# A minibinder against a tail assembly chaperone

The starting design is an 81-residue minibinder that lays two helices against a tail assembly chaperone. Structures and binding outcomes here all come from computation rather than measurement.

Target: MTNILKQFDTVGASNQGAWLHLQLPDNGGPAYLDEAQKKPLRLKIKGPDSDEWTAFQRKAAKKNQDELEEDDNASVDADLFARMTLDTENIPDESGEGTRGKSYDELYQLYLDYKDIRIQALRFVLKRSNFTQPQQSG

Starting binder: MSFIITFIRGVYKAEYLYYKFGKNDKEAAELLDKIEEVAERILDILSEDDDSDDYFDELDDAFDEFYRLVEELYELVERRA

Computed backbone of the complex, before any changes:
């Protein structure tokens, strides 16, 4: 670290996103596609200090007055995390093959179908320290 | 949904209040610890199946406690600013 002021740039770090290494639901161990542990299942997620979170919050605030009860909570949460996810590694498609990167529609369906993944993403973004330094955490 | 967004904002607000205004205050540190404990409880409840009345009652109670503690932290640091 060469400039201490960069530690205070939480917006920049949040905009760049950070990698979440998904955990297995039954034991909390890190998830891999392979026994050699060379293919981690990871999601790169923007932090809540990012510009996109601010825009989403502003949109949600305008909508709350009349339309909130029509939206499914799971679909709203899936939309949020799909918008905040910048990249993926080794997330399987239908064939079970790990792929790099996902479209919005693929991410939306992933977060919609797998509540455990949504909750892992929520827990990850709640830790501001995941987004305050260029070093990998998660 | 606004409660997830509001929850995330609440956690970030509590950390901001503590590190900006309360970092040398033992009472503020204890409040932040309690806030983080309740936030973990909320995450645990959210991880459960949502097919019972107890689920939503427990979640509502945990959110109520969470926001009460965040407000308490805000008031504490405001008094000492």
């Amino acid at each position: 670290m060469t400039n201490i002021l960069k530690q205070f740039d939480t917006v920049g770090a949040s905009n760049q996103g950070a990698w979440l290494h998904l955990q297995l639901p039954d034991n909390g161990g890190p998830a891999y596609l392979d026994e050699a542990q060379k293919k981690p299942l990871r999601l790169k997620i923007k932090g809540p200090d990012s510009d996109e979170w601010t825009a989403f919050q502003r949109k949600a605030a305008k909508k709350n007055q009349d339309e909130l009860e029509e939206d499914d909570n799971a679909s709203v949460d899936a939309d949020l995390f799909a918008r905040m996810t910048l990249d993926t590694e080794n997330i399987p498609d239908e064939s079970g093959e790990g792929t790099r990167g996902k479209s919005y529609d693929e991410l939306y369906q992933l977060y919609l179908d797998y509540k455990d993944i949504r909750i892992q993403a929520l827990r990850f973004v709640l830790k501001r320290s995941n987004f305050t330094q260029p070093q990998q955490s998660g | 949904m606004s409660f997830i967004i509001t929850f995330i904002r609440g956690v970030y607000k509590a950390e901001y209040l503590y590190y900006k205004f309360g970092k040398n205050d033992k009472e503020a540190a204890e409040l932040l610890d309690k806030i983080e404990e309740v936030a973990e409880r909320i995450l645990d409840i959210l991880s459960e199946d949502d097919d019972s009345d107890d689920y939503f009652d427990e979640l509502d109670d945990a959110f109520d406690e969470f926001y009460r503690l965040v407000e308490e932290l805000y008031e504490l640091v405001e008094r000492r600013a």

The binder's first helix crosses a hydrophobic patch around the target's W53, L122 and L126 and reaches its R128. The second helix meets the target's R123 and K115.

Each variant is built on the running best and compared with it. Edited positions belong to the binder, and the residues they touch belong to the target.

## The two contact helices

Q: I5 touches F56 and Q57, Y12 lies against P48, D49, L126 and R128, and E40 pairs with R123. Does changing I to L at position 5, Y to R at 12 and E to W at 40 outperform the start?

A: No, it is predicted to underperform badly. No reliable bound arrangement emerges, so the responsible edit is unclear.

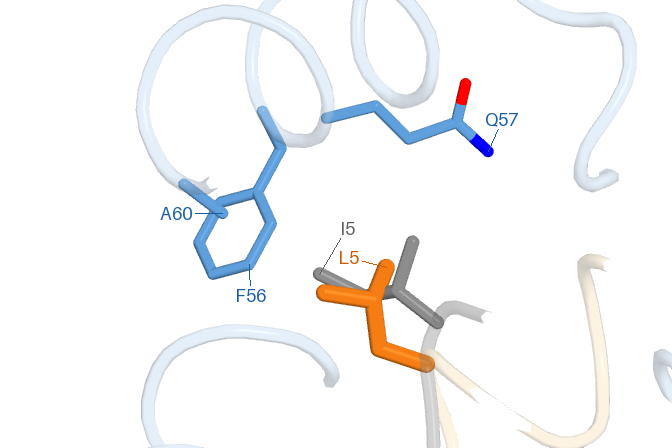
I to L at 5, overlaid on the earlier pose near target F56 and Q57, with the old side chain gray, the new orange and the target blue. Each close-up shows one of several predicted models, with close polar atoms joined by dashes; the text follows the consensus of the predictions, so the two can differ.

Q: L43 touches L122, R123 and L126, and E48's backbone hydrogen-bonds to K115. True or false: L to V at position 43 with E to M at 48 weakens binding.

A: False, predicted binding strengthens, and this becomes the running best. V43 leaves L126, M48 keeps the backbone bond, and binder E40 loses its salt bridge. These contacts do not explain the gain.

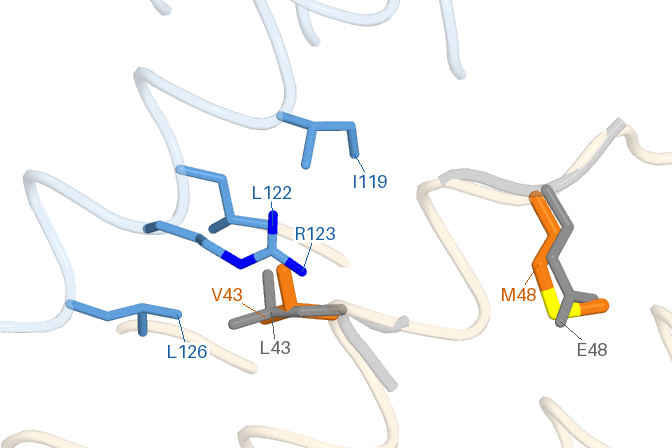
Binder V43 and M48 with target I119, L122, R123 and L126.

Q: Y12 also hydrogen-bonds to V125's backbone, and E15 pairs with R128. Estimate the effect of Y to R at position 12 with E to D at 15.

A: It likely impairs binding greatly. The pose shifts: R12 pairs with D49 but leaves V125, L126 and R128, while D15 keeps the salt bridge. Charge probably cannot replace the ring's fit.

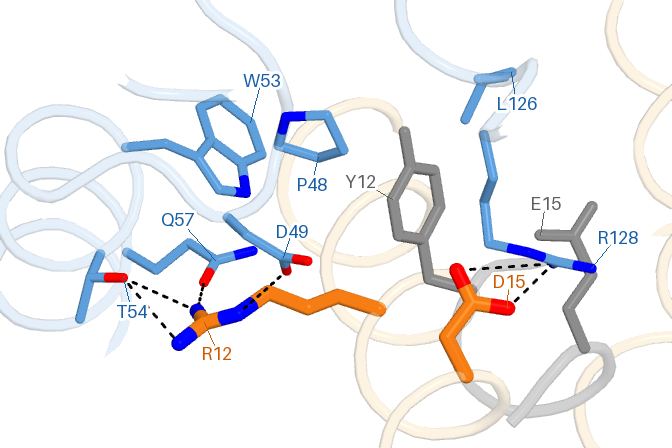
Binder R12 and D15 near target D49, L126 and R128.

Q: E15 pairs with R128, L46's backbone bonds to K115, and Y16 and Y19 lack steady partners. Does E to R at position 15, Y to H at 16, Y to W at 19 and L to N at 46 outperform the running best?

A: No, the prediction is far worse, without a dependable pose. R15 may repel R128.

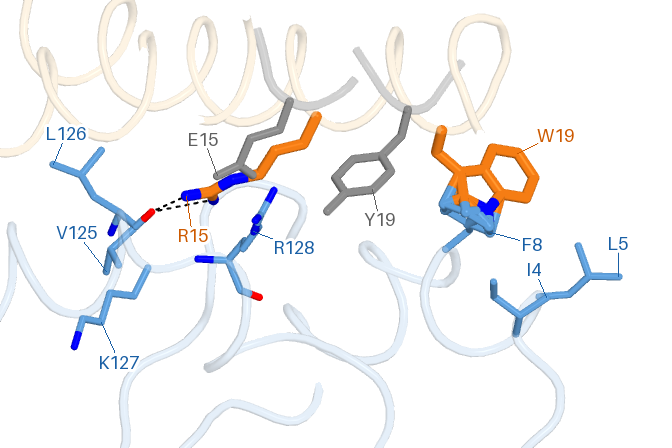
Binder R15 and W19 near target L126, K127 and R128.

## Along the first helix

Q: I4 touches D77, F81 and L122, I5 touches F56, and Y19 is free. True or false: I to V at position 4, I to L at 5 and Y to D at 19 weakens binding.

A: False, predicted binding barely shifts, and the running best stays. L5 adds W53, Q57 and L80, and D19 pairs with R128, but V4 loses F81 and L122. Gains and losses may cancel.

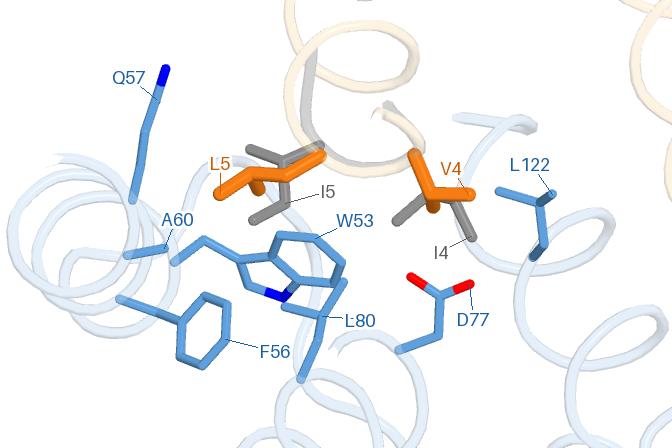
Binder V4 and L5 among target W53, F56, D77 and L80.

Q: F7 rests on L126, while Y16 and E40 lack steady partners. Estimate the effect of F to V at position 7, Y to H at 16 and E to D at 40.

A: It likely improves binding, and all three carry forward. V7 touches L122, H16 stays free, and D40 forms a salt bridge with K127, which may help.

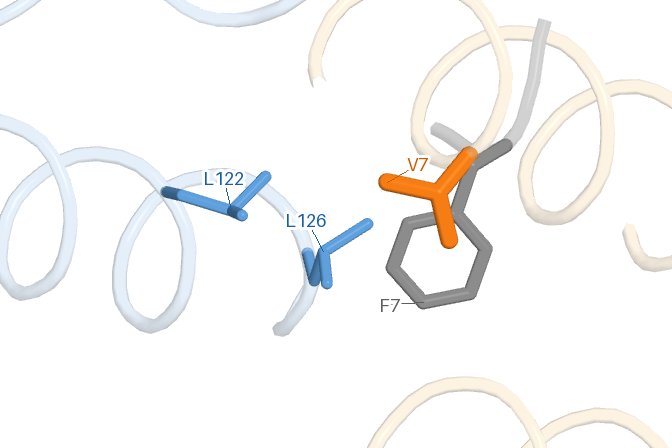
F to V at 7 beside target L122 and L126.

Q: S2 bonds to D77, I5 touches F56 and L80, I8 sits among P48, W53, L122, V125 and L126, and Y19 grazes target F8. Does S to N at position 2, I to L at 5, I to V at 8 and Y to D at 19 outperform the running best?

A: Yes, in the prediction, and all four carry forward. N2 keeps the bond, L5 adds W53 and Q57, and V8 retains P48, W53 and L126. D19 pairs with R128, and binder H16 now hydrogen-bonds to D49 and R128. This polar network may help, although L5 and D19 brought no gain in their earlier combination.

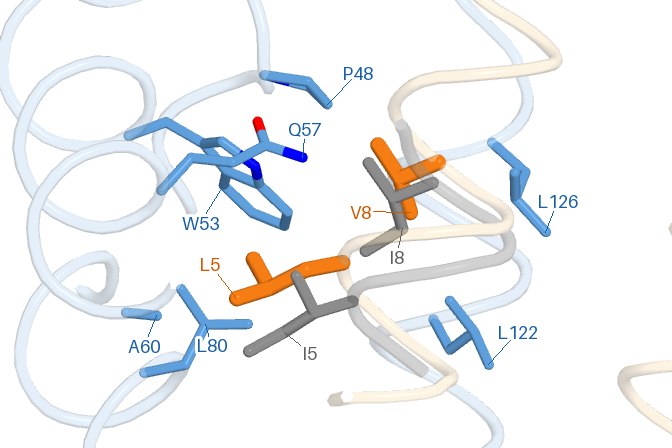
Binder L5 and V8 near target W53, L80 and L126.

Q: L5 touches W53, F56, Q57 and L80, D19 pairs with R128, V43 touches L122 and R123, and L46's backbone bonds to K115. True or false: L to I at position 5, D to Q at 19, V to I at 43 and L to M at 46 weakens binding.

A: True, predicted binding falls sharply. I5 loses W53 and L80, Q19 loses R128, and binder H16's bonds vanish. That apparently outweighs I43 reaching L126 and M46 reaching L122.

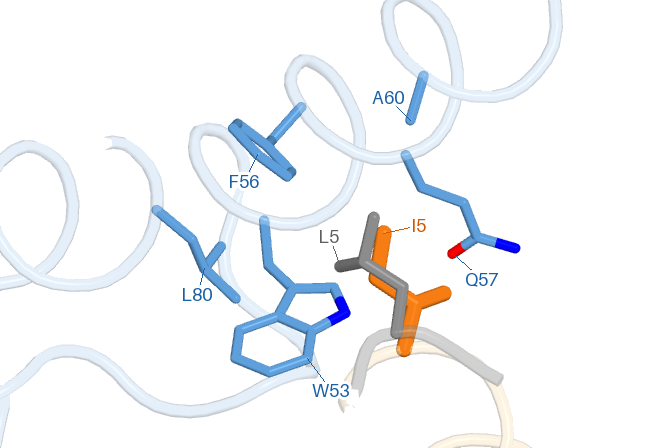
L to I at 5 near target W53, F56 and L80.

## Around the target's D77, D49 and R128

Q: N2 bonds to D77, V7 skims L122 and L126, and Y12 bonds to V125's backbone. Estimate the effect of N to Q at position 2, V to Q at 7 and Y to F at 12.

A: It likely impairs binding severely, and no clear pose emerges. Losing tyrosine's hydroxyl may matter, as may placing polar Q7 beside leucines.

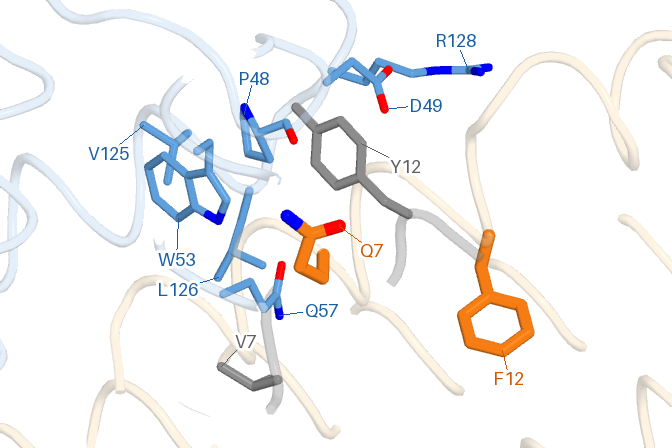
Binder F12 and Q7 overlaid on the earlier pose near target V125 and L126.

Q: N2 bonds to D77, and Y12 spans P48, D49, L126 and R128. Does N to S at position 2 with Y to R at 12 outperform the running best?

A: No, it is predicted to underperform. S2 keeps its bond. R12 pairs with D49 and bonds to P48, T54 and Q57, but leaves L126 and R128, and binder H16's bonds disappear. Position 12 is the likelier cause.

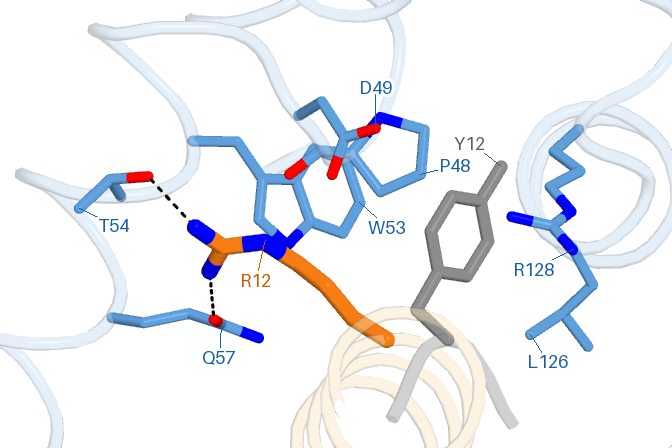
Y to R at 12 near target D49, T54 and Q57.

Q: L5 touches W53 and L80, Y12 bonds to V125, D44 pairs with R123, and L46 bonds to K115. True or false: L to I at position 5, Y to F at 12, D to E at 44 and L to F at 46 weakens binding.

A: True, it is computed to be much weaker, with no trustworthy pose. Conservative edits may add up.

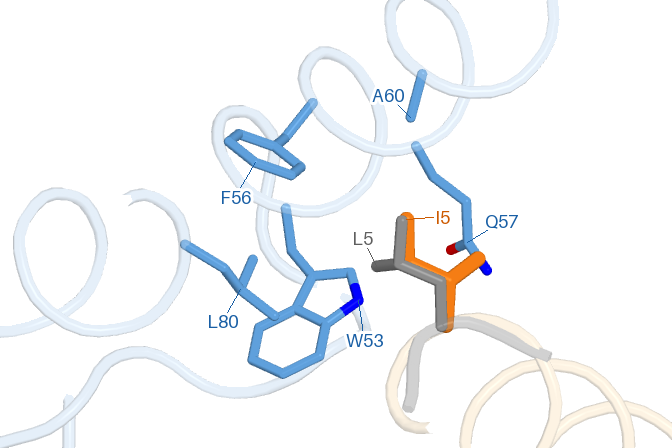
L to I at 5, overlaid on the earlier pose near target W53 and L80.

Q: N2 bonds to D77, and D19 pairs with R128. Estimate the effect of N to M at position 2 with D to S at 19.

A: It likely impairs binding. Neither newcomer finds a steady partner, and binder E15 loses its salt bridge too. Methionine cannot donate the side-chain hydrogen bond, and serine lacks the charge, which plausibly explains the decline.

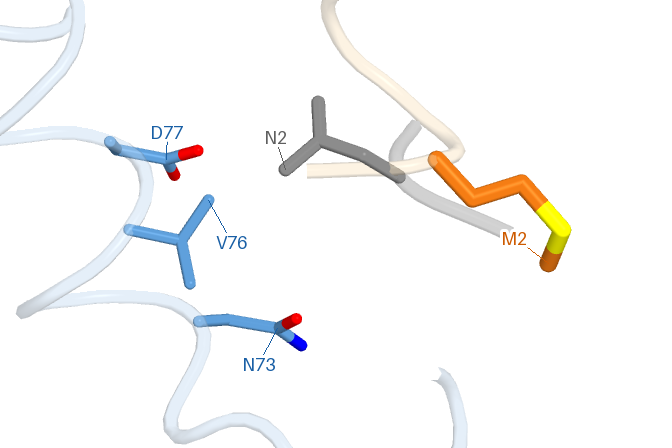
N to M at 2 near target N73, V76 and D77.

Q: Y12 touches R128, and E15 and D19 pair with it. Does Y to R at position 12, E to N at 15 and D to Y at 19 outperform the running best?

A: No, it is predicted to fall far short. R12 pairs with D49, while N15 and Y19 merely touch R128. Removing both acids probably leaves its charge poorly matched.

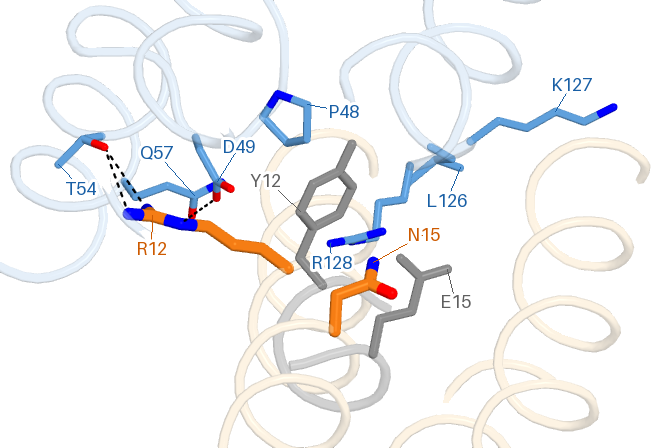
Binder R12 and N15 near target D49 and R128.

## Around the target's L122, R123 and L126

Q: I4 touches D77, F81 and L122, D40 grazes R123, and V43 touches L122 and R123. True or false: I to V at position 4, D to E at 40 and V to Q at 43 weakens binding.

A: True, predicted binding drops steeply and the pose is uncertain. V4 and E40 were tolerated earlier, making polar Q43 beside L122 a suspect.

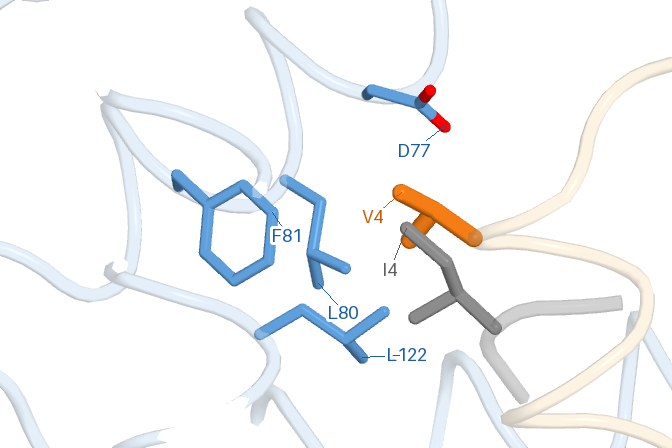
I to V at 4 near target D77, F81 and L122.

Q: Y12 touches L126 and R128, and V43 touches L122 and R123. Estimate the effect of Y to R at position 12 with V to A at 43.

A: It likely impairs binding greatly. R12 keeps only P48 and D49, and A43 only R123, probably leaving both target leucines less well covered.

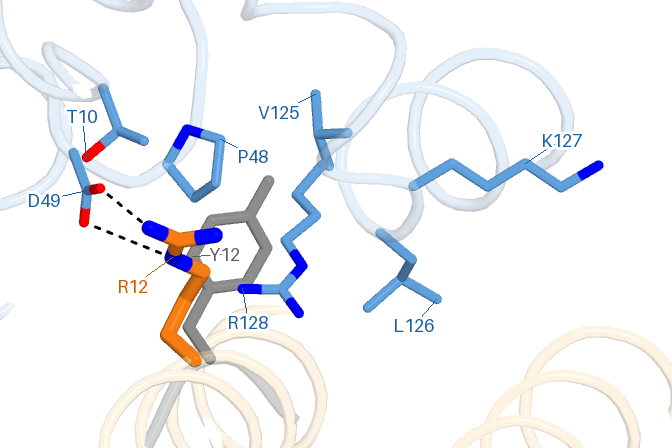
Y to R at 12 near target P48, D49 and L126.

Q: Y12 touches L126, D40 grazes R123, L46 bonds to K115, and S47 touches I119. Does Y to A at position 12, D to N at 40, L to A at 46 and S to N at 47 outperform the running best?

A: No, it is modelled as far weaker, without a convincing pose. Alanine probably leaves the ring's space empty.

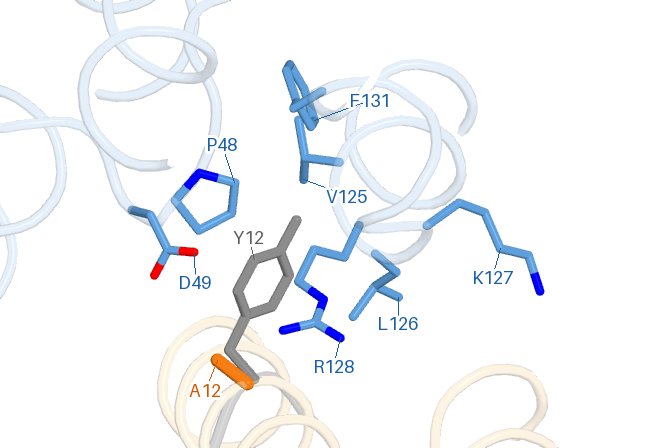
Y to A at 12, overlaid on the earlier pose near target P48, L126 and R128.

Q: Y12 bonds to V125, and D44 pairs with R123. True or false: Y to L at position 12 with D to L at 44 weakens binding.

A: True, the predicted loss is large, and no reliable pose remains. Leucine side chains can supply neither polar interaction, a plausible cause.

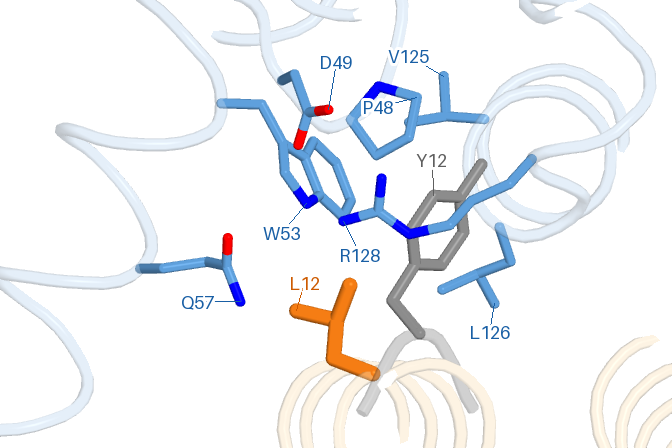
Y to L at 12 near target V125, L126 and R128.

Q: L5 touches W53, F56, Q57 and L80, and D19 pairs with R128. Estimate the effect of L to F at position 5 with D to A at 19.

A: It likely impairs binding greatly. F5 keeps only W53 and Q57, A19 loses R128, and binder H16's bonds go. The rigid ring may fit poorly, but the missing acid could matter as much.

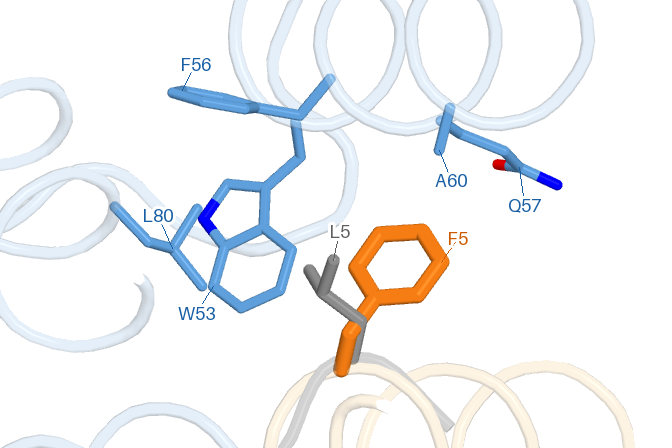
L to F at 5 near target W53, F56 and L80.

## The whole interface

The best design is the seventh variant, predicted with a confident interface to bind far better than the start. Its changed residues are N2, L5, V7, V8, H16, D19, D40, V43 and M48.

Final binder: MNFILTVVRGVYKAEHLYDKFGKNDKEAAELLDKIEEVADRIVDILSMDDDSDDYFDELDDAFDEFYRLVEELYELVERRA

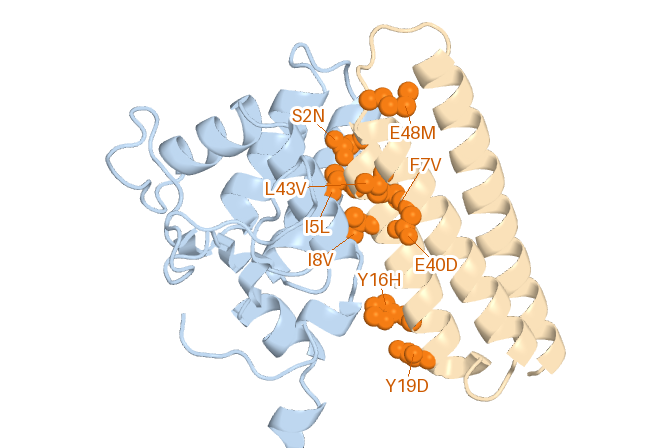
The final complex, with the target pale blue, the binder pale orange and changed side chains as orange spheres.

Since edits always came in groups, individual roles remain inferences. The predictions favor aliphatic binder residues I4, L5, V8 and V43 over the target's hydrophobic patch, with Y12 lying against its P48 and L126 and bonding to V125's backbone. Around that core, they favor binder E15, H16 and D19 at target R128, binder D44 at target R123, and a small hydrogen-bond donor at position 2 for target D77.

They argue against replacing Y12, since every variant that does so fares worse, even when arginine gains a salt bridge. They also discourage removing the acids facing the target's arginines, putting phenylalanine at 5, or making 43 polar or very small.